The target is a bacterial OsmC family protein, and the binder is a 74-residue minibinder. All structures and binding effects described here are computed, not measured.

Target sequence: MSDIETRVSWQQGMAFEVELDGFKLTIDADPQFGGEGRGPKPKGLTLASLAGCTAMDVQAILGKMRVETTAFHVDAAAELTEEHPKRFVSATLRYYFEGEDLPLPKLRRAVMLSEERYCGVRATLAPSVDIRSEIYVNGERMPGVNEEPASTTPTPTASSAPSSAAPS

Starting design: QDTEPLMNKPGDVFFDFRGFTIIFLLERADPYYLDFKVDIMNKKGEIRYVYIRVPQGSSAEEIAEAAKEAIRNQ

The binder lays its β-strands against a largely helical, positively charged patch. Its Phe14, Ile23 and Leu25 gather around target Leu113, with Phe14 also reaching Ile61, Lys64 and Met65. Binder Asp12, Asp16 and Asp39 form salt bridges with target Arg117, Lys106 and Arg109, respectively. This design is the first parent sequence, the best so far against which a variant is compared.

## Variant 1: Asp39 to Asn

Binder Asp39, on strand 4, pairs with target Arg109. The predicted effect of Asn on binding is neutral, and the parent sequence stays. A hydrogen bond replaces the salt bridge, suggesting that an uncharged polar partner suffices here.

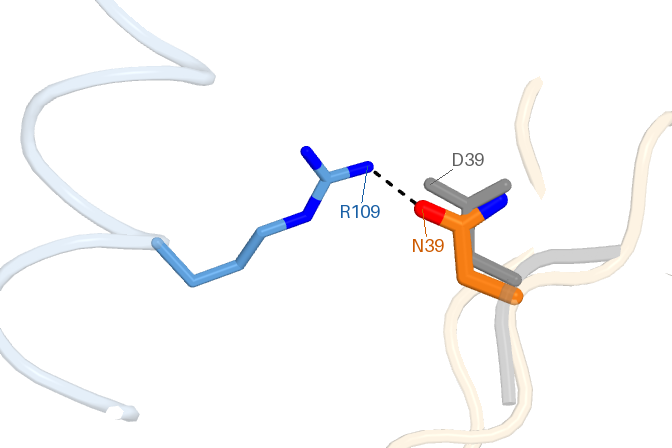
Asp39 to Asn beside target Arg109, with the old side chain gray, the new one orange and target residues blue. Here and below, any dashes link polar atoms that lie close in one sampled model; the text follows the consensus of the predictions, so the two can differ.

## Variant 2: Glu27 to Asp

Binder Glu27, on strand 3, only grazes target Arg117. The Asp variant is predicted to far outperform the parent sequence and replaces it. Asp27 has no stable target contact, but the pose shifts and binder Thr3 and Glu4 gain hydrogen bonds to target Arg66. The benefit probably comes indirectly, through this repositioning.

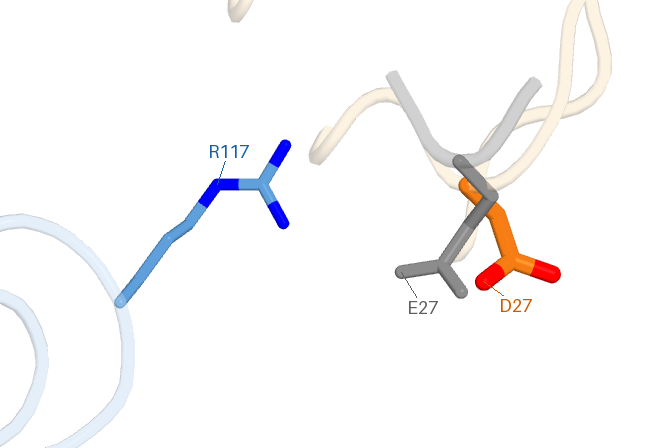
Glu27 to Asp, with target Arg117.

## Variant 3: Gln56 to Arg

Binder Gln56 lies in a loop with no lasting target contact. With Arg, modelled engagement wanes sharply, and the mutation is dropped. Arg56 makes no contact either, yet the pose shifts. Binder Asp12 and Ile23 gain packing against target Arg117 and Arg109, while Thr3 and Glu4 release Arg66. That loss may matter, though its cause is unclear.

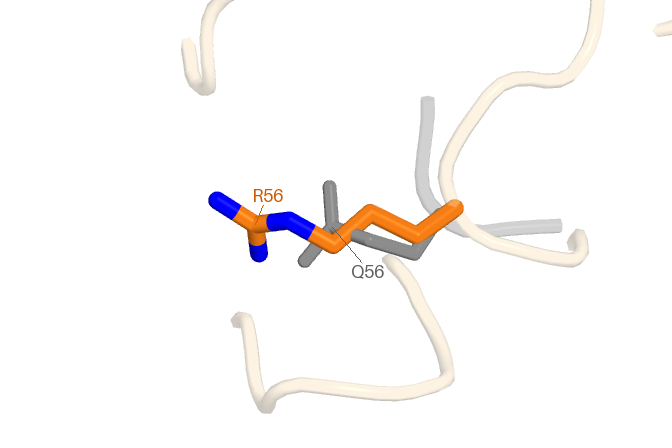
Gln56 to Arg, with no target residue near enough to draw.

## Variant 4: Pro10 to Tyr

Binder Pro10, in a loop, brushes target Arg117 and Tyr118. The computed effect of Tyr is strongly favorable, making this the parent sequence. Tyr10 rests against Tyr118, and in the shifted pose binder Asn8 hydrogen-bonds to that same residue. Better coverage of the aromatic side chain plausibly outweighs the contacts binder Phe14 loses with target Ile61 and Leu113.

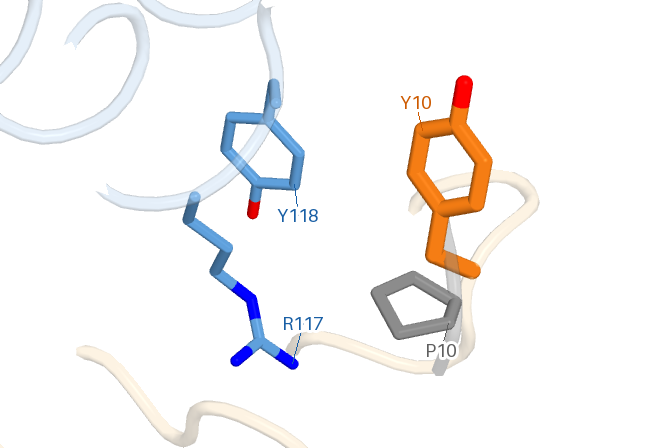
Pro10 to Tyr, with target Arg117 and Tyr118.

## Variant 5: Leu6 to Arg, Phe20 to Tyr, Asp27 to Glu

Binder Leu6, on strand 1, lies against target Lys64 and Arg66, while Phe20 and Asp27 have no persistent contacts. The variant is predicted to perform like the parent sequence and is not kept. Arg6 preserves the packing and hydrogen-bonds to the target Gly63 backbone, but brings positive charge near Arg66. These effects might offset each other, although Tyr20 and Glu27, still out of contact, could also contribute.

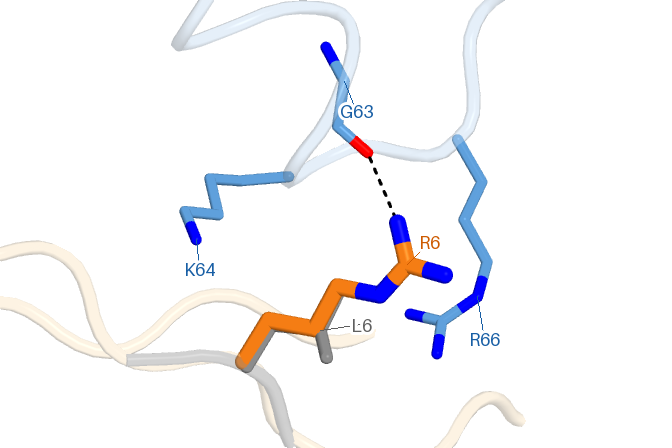
Leu6 to Arg, with target Gly63, Lys64 and Arg66.

## Variant 6: Leu6 to Ala, Leu25 to Ile, Asp39 to Tyr

Binder Leu6 touches target Lys64 and Arg66, Leu25 touches Leu113 and Arg117, and Asp39 pairs with Arg109. Predicted engagement falls steeply, so the parent sequence stands. Ile25 keeps both partners, but Ala6 no longer reaches Arg66, and Tyr39 trades the salt bridge for packing. The pose shifts, bringing binder strand 5 against the target's tail and breaking the Thr3 hydrogen bond to Arg66. Weaker holds on both arginines are a plausible cause, with no single mutation isolated.

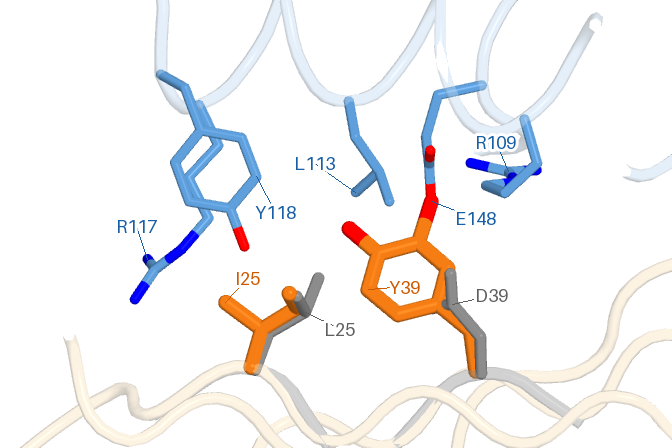
Leu25 to Ile and Asp39 to Tyr, with the old binder laid onto the new pose, near target Arg109, Leu113, Arg117, Tyr118 and Glu148.

## Variant 7: Leu6 to Arg

Binder Leu6, against target Lys64 and Arg66, now changes alone. The predicted effect is detrimental, and the parent sequence is retained. Arg6 again bonds to the Gly63 backbone, but in this background repulsion from Arg66 may cost more than the bond returns.

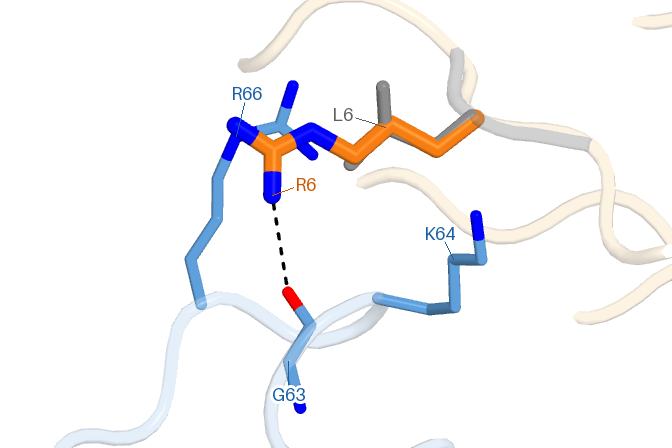
Leu6 to Arg, with target Gly63, Lys64 and Arg66.

## Variant 8: Leu6 to Tyr, Met7 to Gln, Gly45 to Glu

Binder Leu6 meets target Lys64 and Arg66, the Met7 backbone bonds to Lys64, and Gly45 skims Pro105. The variant is predicted to underperform the parent sequence badly and is discarded. Its position on the target cannot be modelled reliably, so contacts offer no explanation.

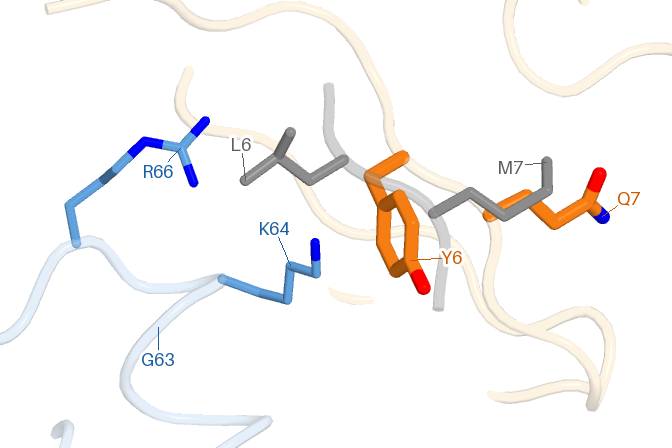
Leu6 to Tyr and Met7 to Gln, with target Gly63, Lys64 and Arg66.

## Variant 9: Asp39 to Glu

Binder Asp39 forms the salt bridge to target Arg109. With Glu, computed engagement persists essentially unchanged, and the parent sequence stays. The bridge survives, probably because the flexible arginine accommodates a longer acid.

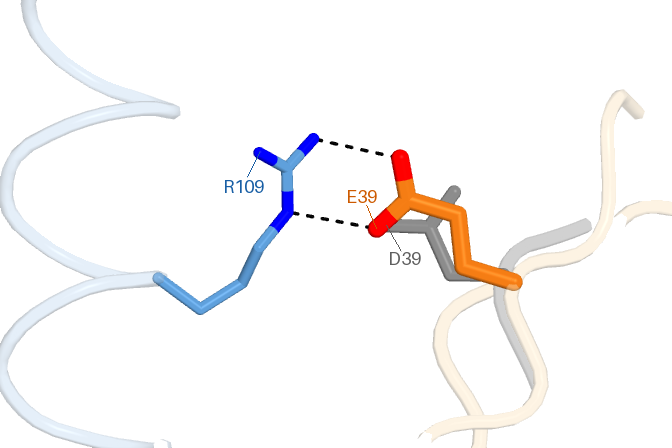
Asp39 to Glu, with target Arg109.

## Variant 10: Phe20 to Tyr

Binder Phe20, on strand 3, has no regular target partner. The predicted effect of Tyr is neutral, and it is not adopted. The added hydroxyl finds no partner on the target either.

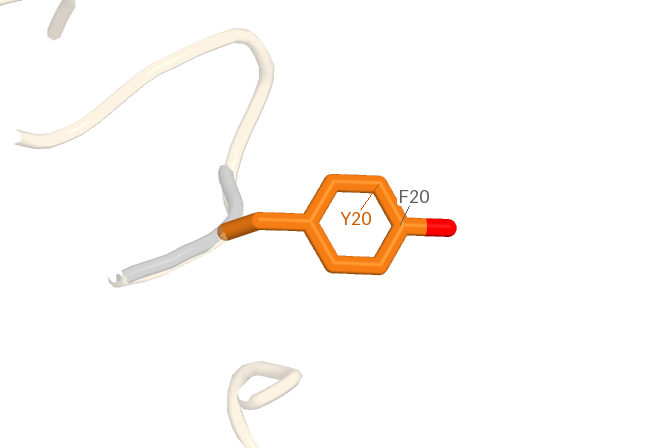
Phe20 to Tyr, with no target residue within drawing range.

## Variant 11: Leu6 to Glu, Thr21 to Leu, Asp39 to Glu

Binder Leu6 contacts target Lys64 and Arg66, Thr21 contacts Lys106, and Asp39 pairs with Arg109. The variant is expected to underperform the parent sequence and is set aside. Glu6 forms salt bridges to both basic neighbors, Leu21 adds target Met65, and Glu39 keeps its bridge. Binder Phe14 regains target Leu113 as Ile23 loses it. However, the hydrogen bonds from binder Thr3 to Arg66 and Met7 to Lys64 disappear, which may outweigh the new charge pairs.

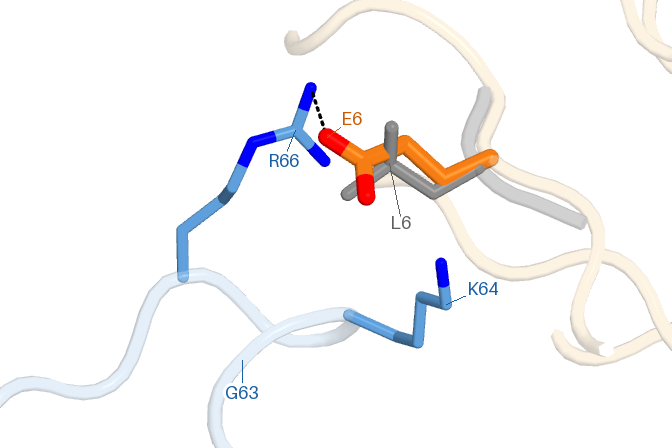
Leu6 to Glu, with the old binder laid onto the new pose, near target Gly63, Lys64 and Arg66.

## Variant 12: Glu4 to Met, Met7 to Phe, Leu26 to Phe

Binder Glu4, Met7 and Leu26 make backbone hydrogen bonds to target Arg66, Lys64 and Arg117, respectively. Modelled engagement drops markedly, and the parent sequence remains. All three bonds persist, so the contacts leave the decline unexplained.

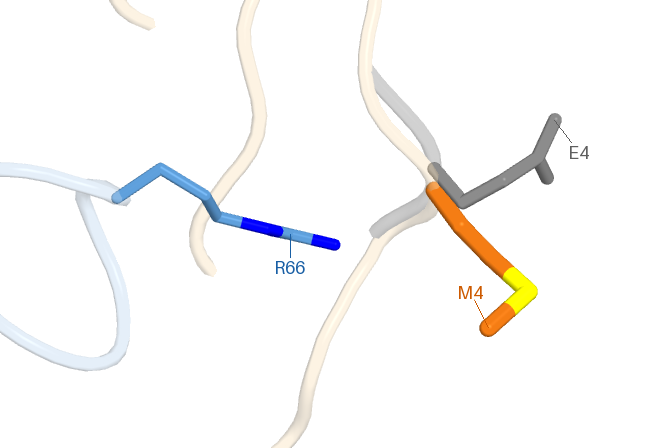
Glu4 to Met, with target Arg66.

## Variant 13: Gln56 to Lys

Binder Gln56 sits clear of the interface. The computed effect of Lys is neutral, leaving the parent sequence in place. Lys56 also stays out of contact. Positive charge alone therefore seems an unlikely explanation for variant 3, although the parent sequence has since changed.

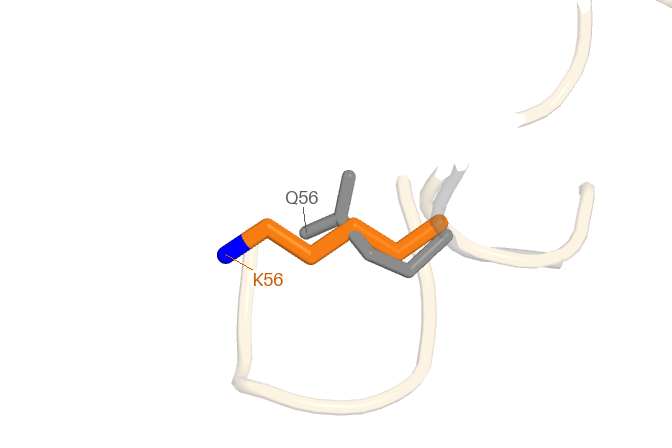
Gln56 to Lys, with no target residue close enough to show.

## Variant 14: Ile23 to Glu, Leu25 to Arg, Met41 to Trp

Binder Ile23 and Leu25 cover target Leu113, with Leu25 also meeting Arg117, while Met41 touches Pro105, Lys106 and Arg109. The variant is predicted to fall far below the parent sequence and is dropped. No dependable binding arrangement emerges. Burying charges beside Leu113 is probably costly, but the bulky Trp41 could also interfere.

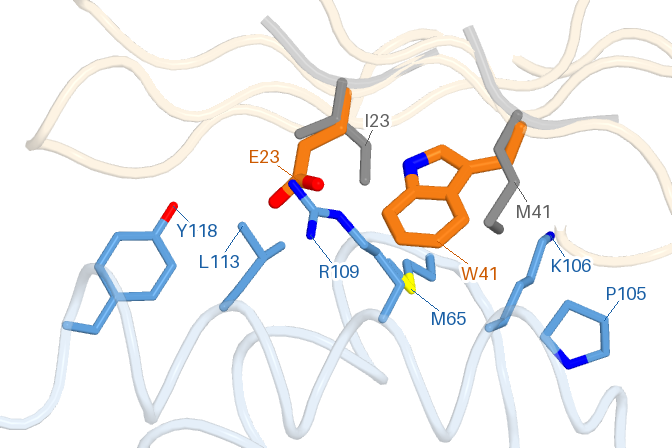
Met41 to Trp and Ile23 to Glu, with the variant laid onto the earlier design's pose, near target Met65, Pro105, Lys106, Arg109, Leu113 and Tyr118.

## Variant 15: Leu6 to Arg, Phe24 to Ala, Asp39 to Glu

Binder Leu6 lies against target Lys64 and Arg66, Phe24 has no stable target contact, and Asp39 pairs with Arg109. Predicted engagement intensifies, and this becomes the parent sequence. Arg6 bonds to the Gly63 backbone, still close to Arg66, and Glu39 keeps the bridge. Individually, Arg6 was unfavorable and Glu39 neutral. Ala24, which makes no target contact, may act indirectly, but it is never tested alone, so the gain belongs to the combination.

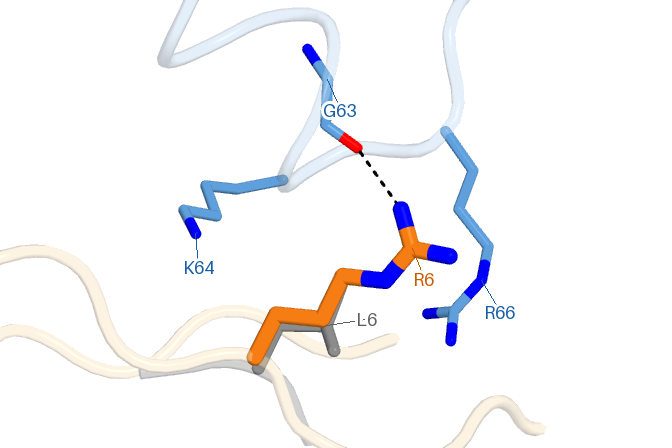
Leu6 to Arg, with target Gly63, Lys64 and Arg66.

## The final design and what the target wants

Variant 15 is the best overall, carrying Arg6, Tyr10, Ala24, Asp27 and Glu39. Its interface is modelled with confidence, and its predicted binding is far better than that of the starting design.

Final sequence: QDTEPRMNKYGDVFFDFRGFTIIALLDRADPYYLDFKVEIMNKKGEIRYVYIRVPQGSSAEEIAEAAKEAIRNQ

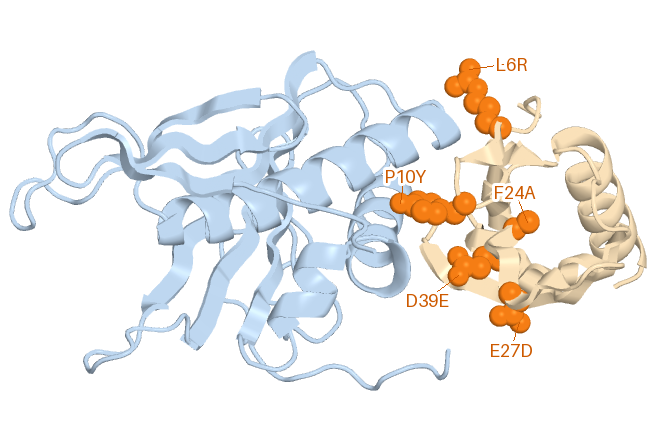
The final complex, with the target pale blue, the binder pale orange and side chains that differ from the start as orange spheres.

The predictions favor a nonpolar center, with binder Phe14, Ile23 and Leu25 around target Leu113 and Met65, and Met41 beside Pro105. Around it, binder acids at 12, 16 and 39 meet target Arg117, Lys106 and Arg109. Position 39 accepts Asp, Glu or Asn.

At the edges, they favor a tyrosine at binder position 10 against target Tyr118, supported by hydrogen bonds from Asn8 and Asp12. They also favor keeping the bonds from binder Thr3 and Glu4 to target Arg66, Met7 to Lys64, and Leu26 to Arg117. Position 6 suits a side chain that reaches both Lys64 and Arg66: Leu, or Arg in some combinations.

The modelled results argue against charges in the nonpolar center and against trading the N-terminal hydrogen bonds for salt bridges, though both lessons come from combined mutations. Positions outside the interface also need care, since Asp27 and Arg56 each shift the pose and greatly change predicted binding, in opposite directions.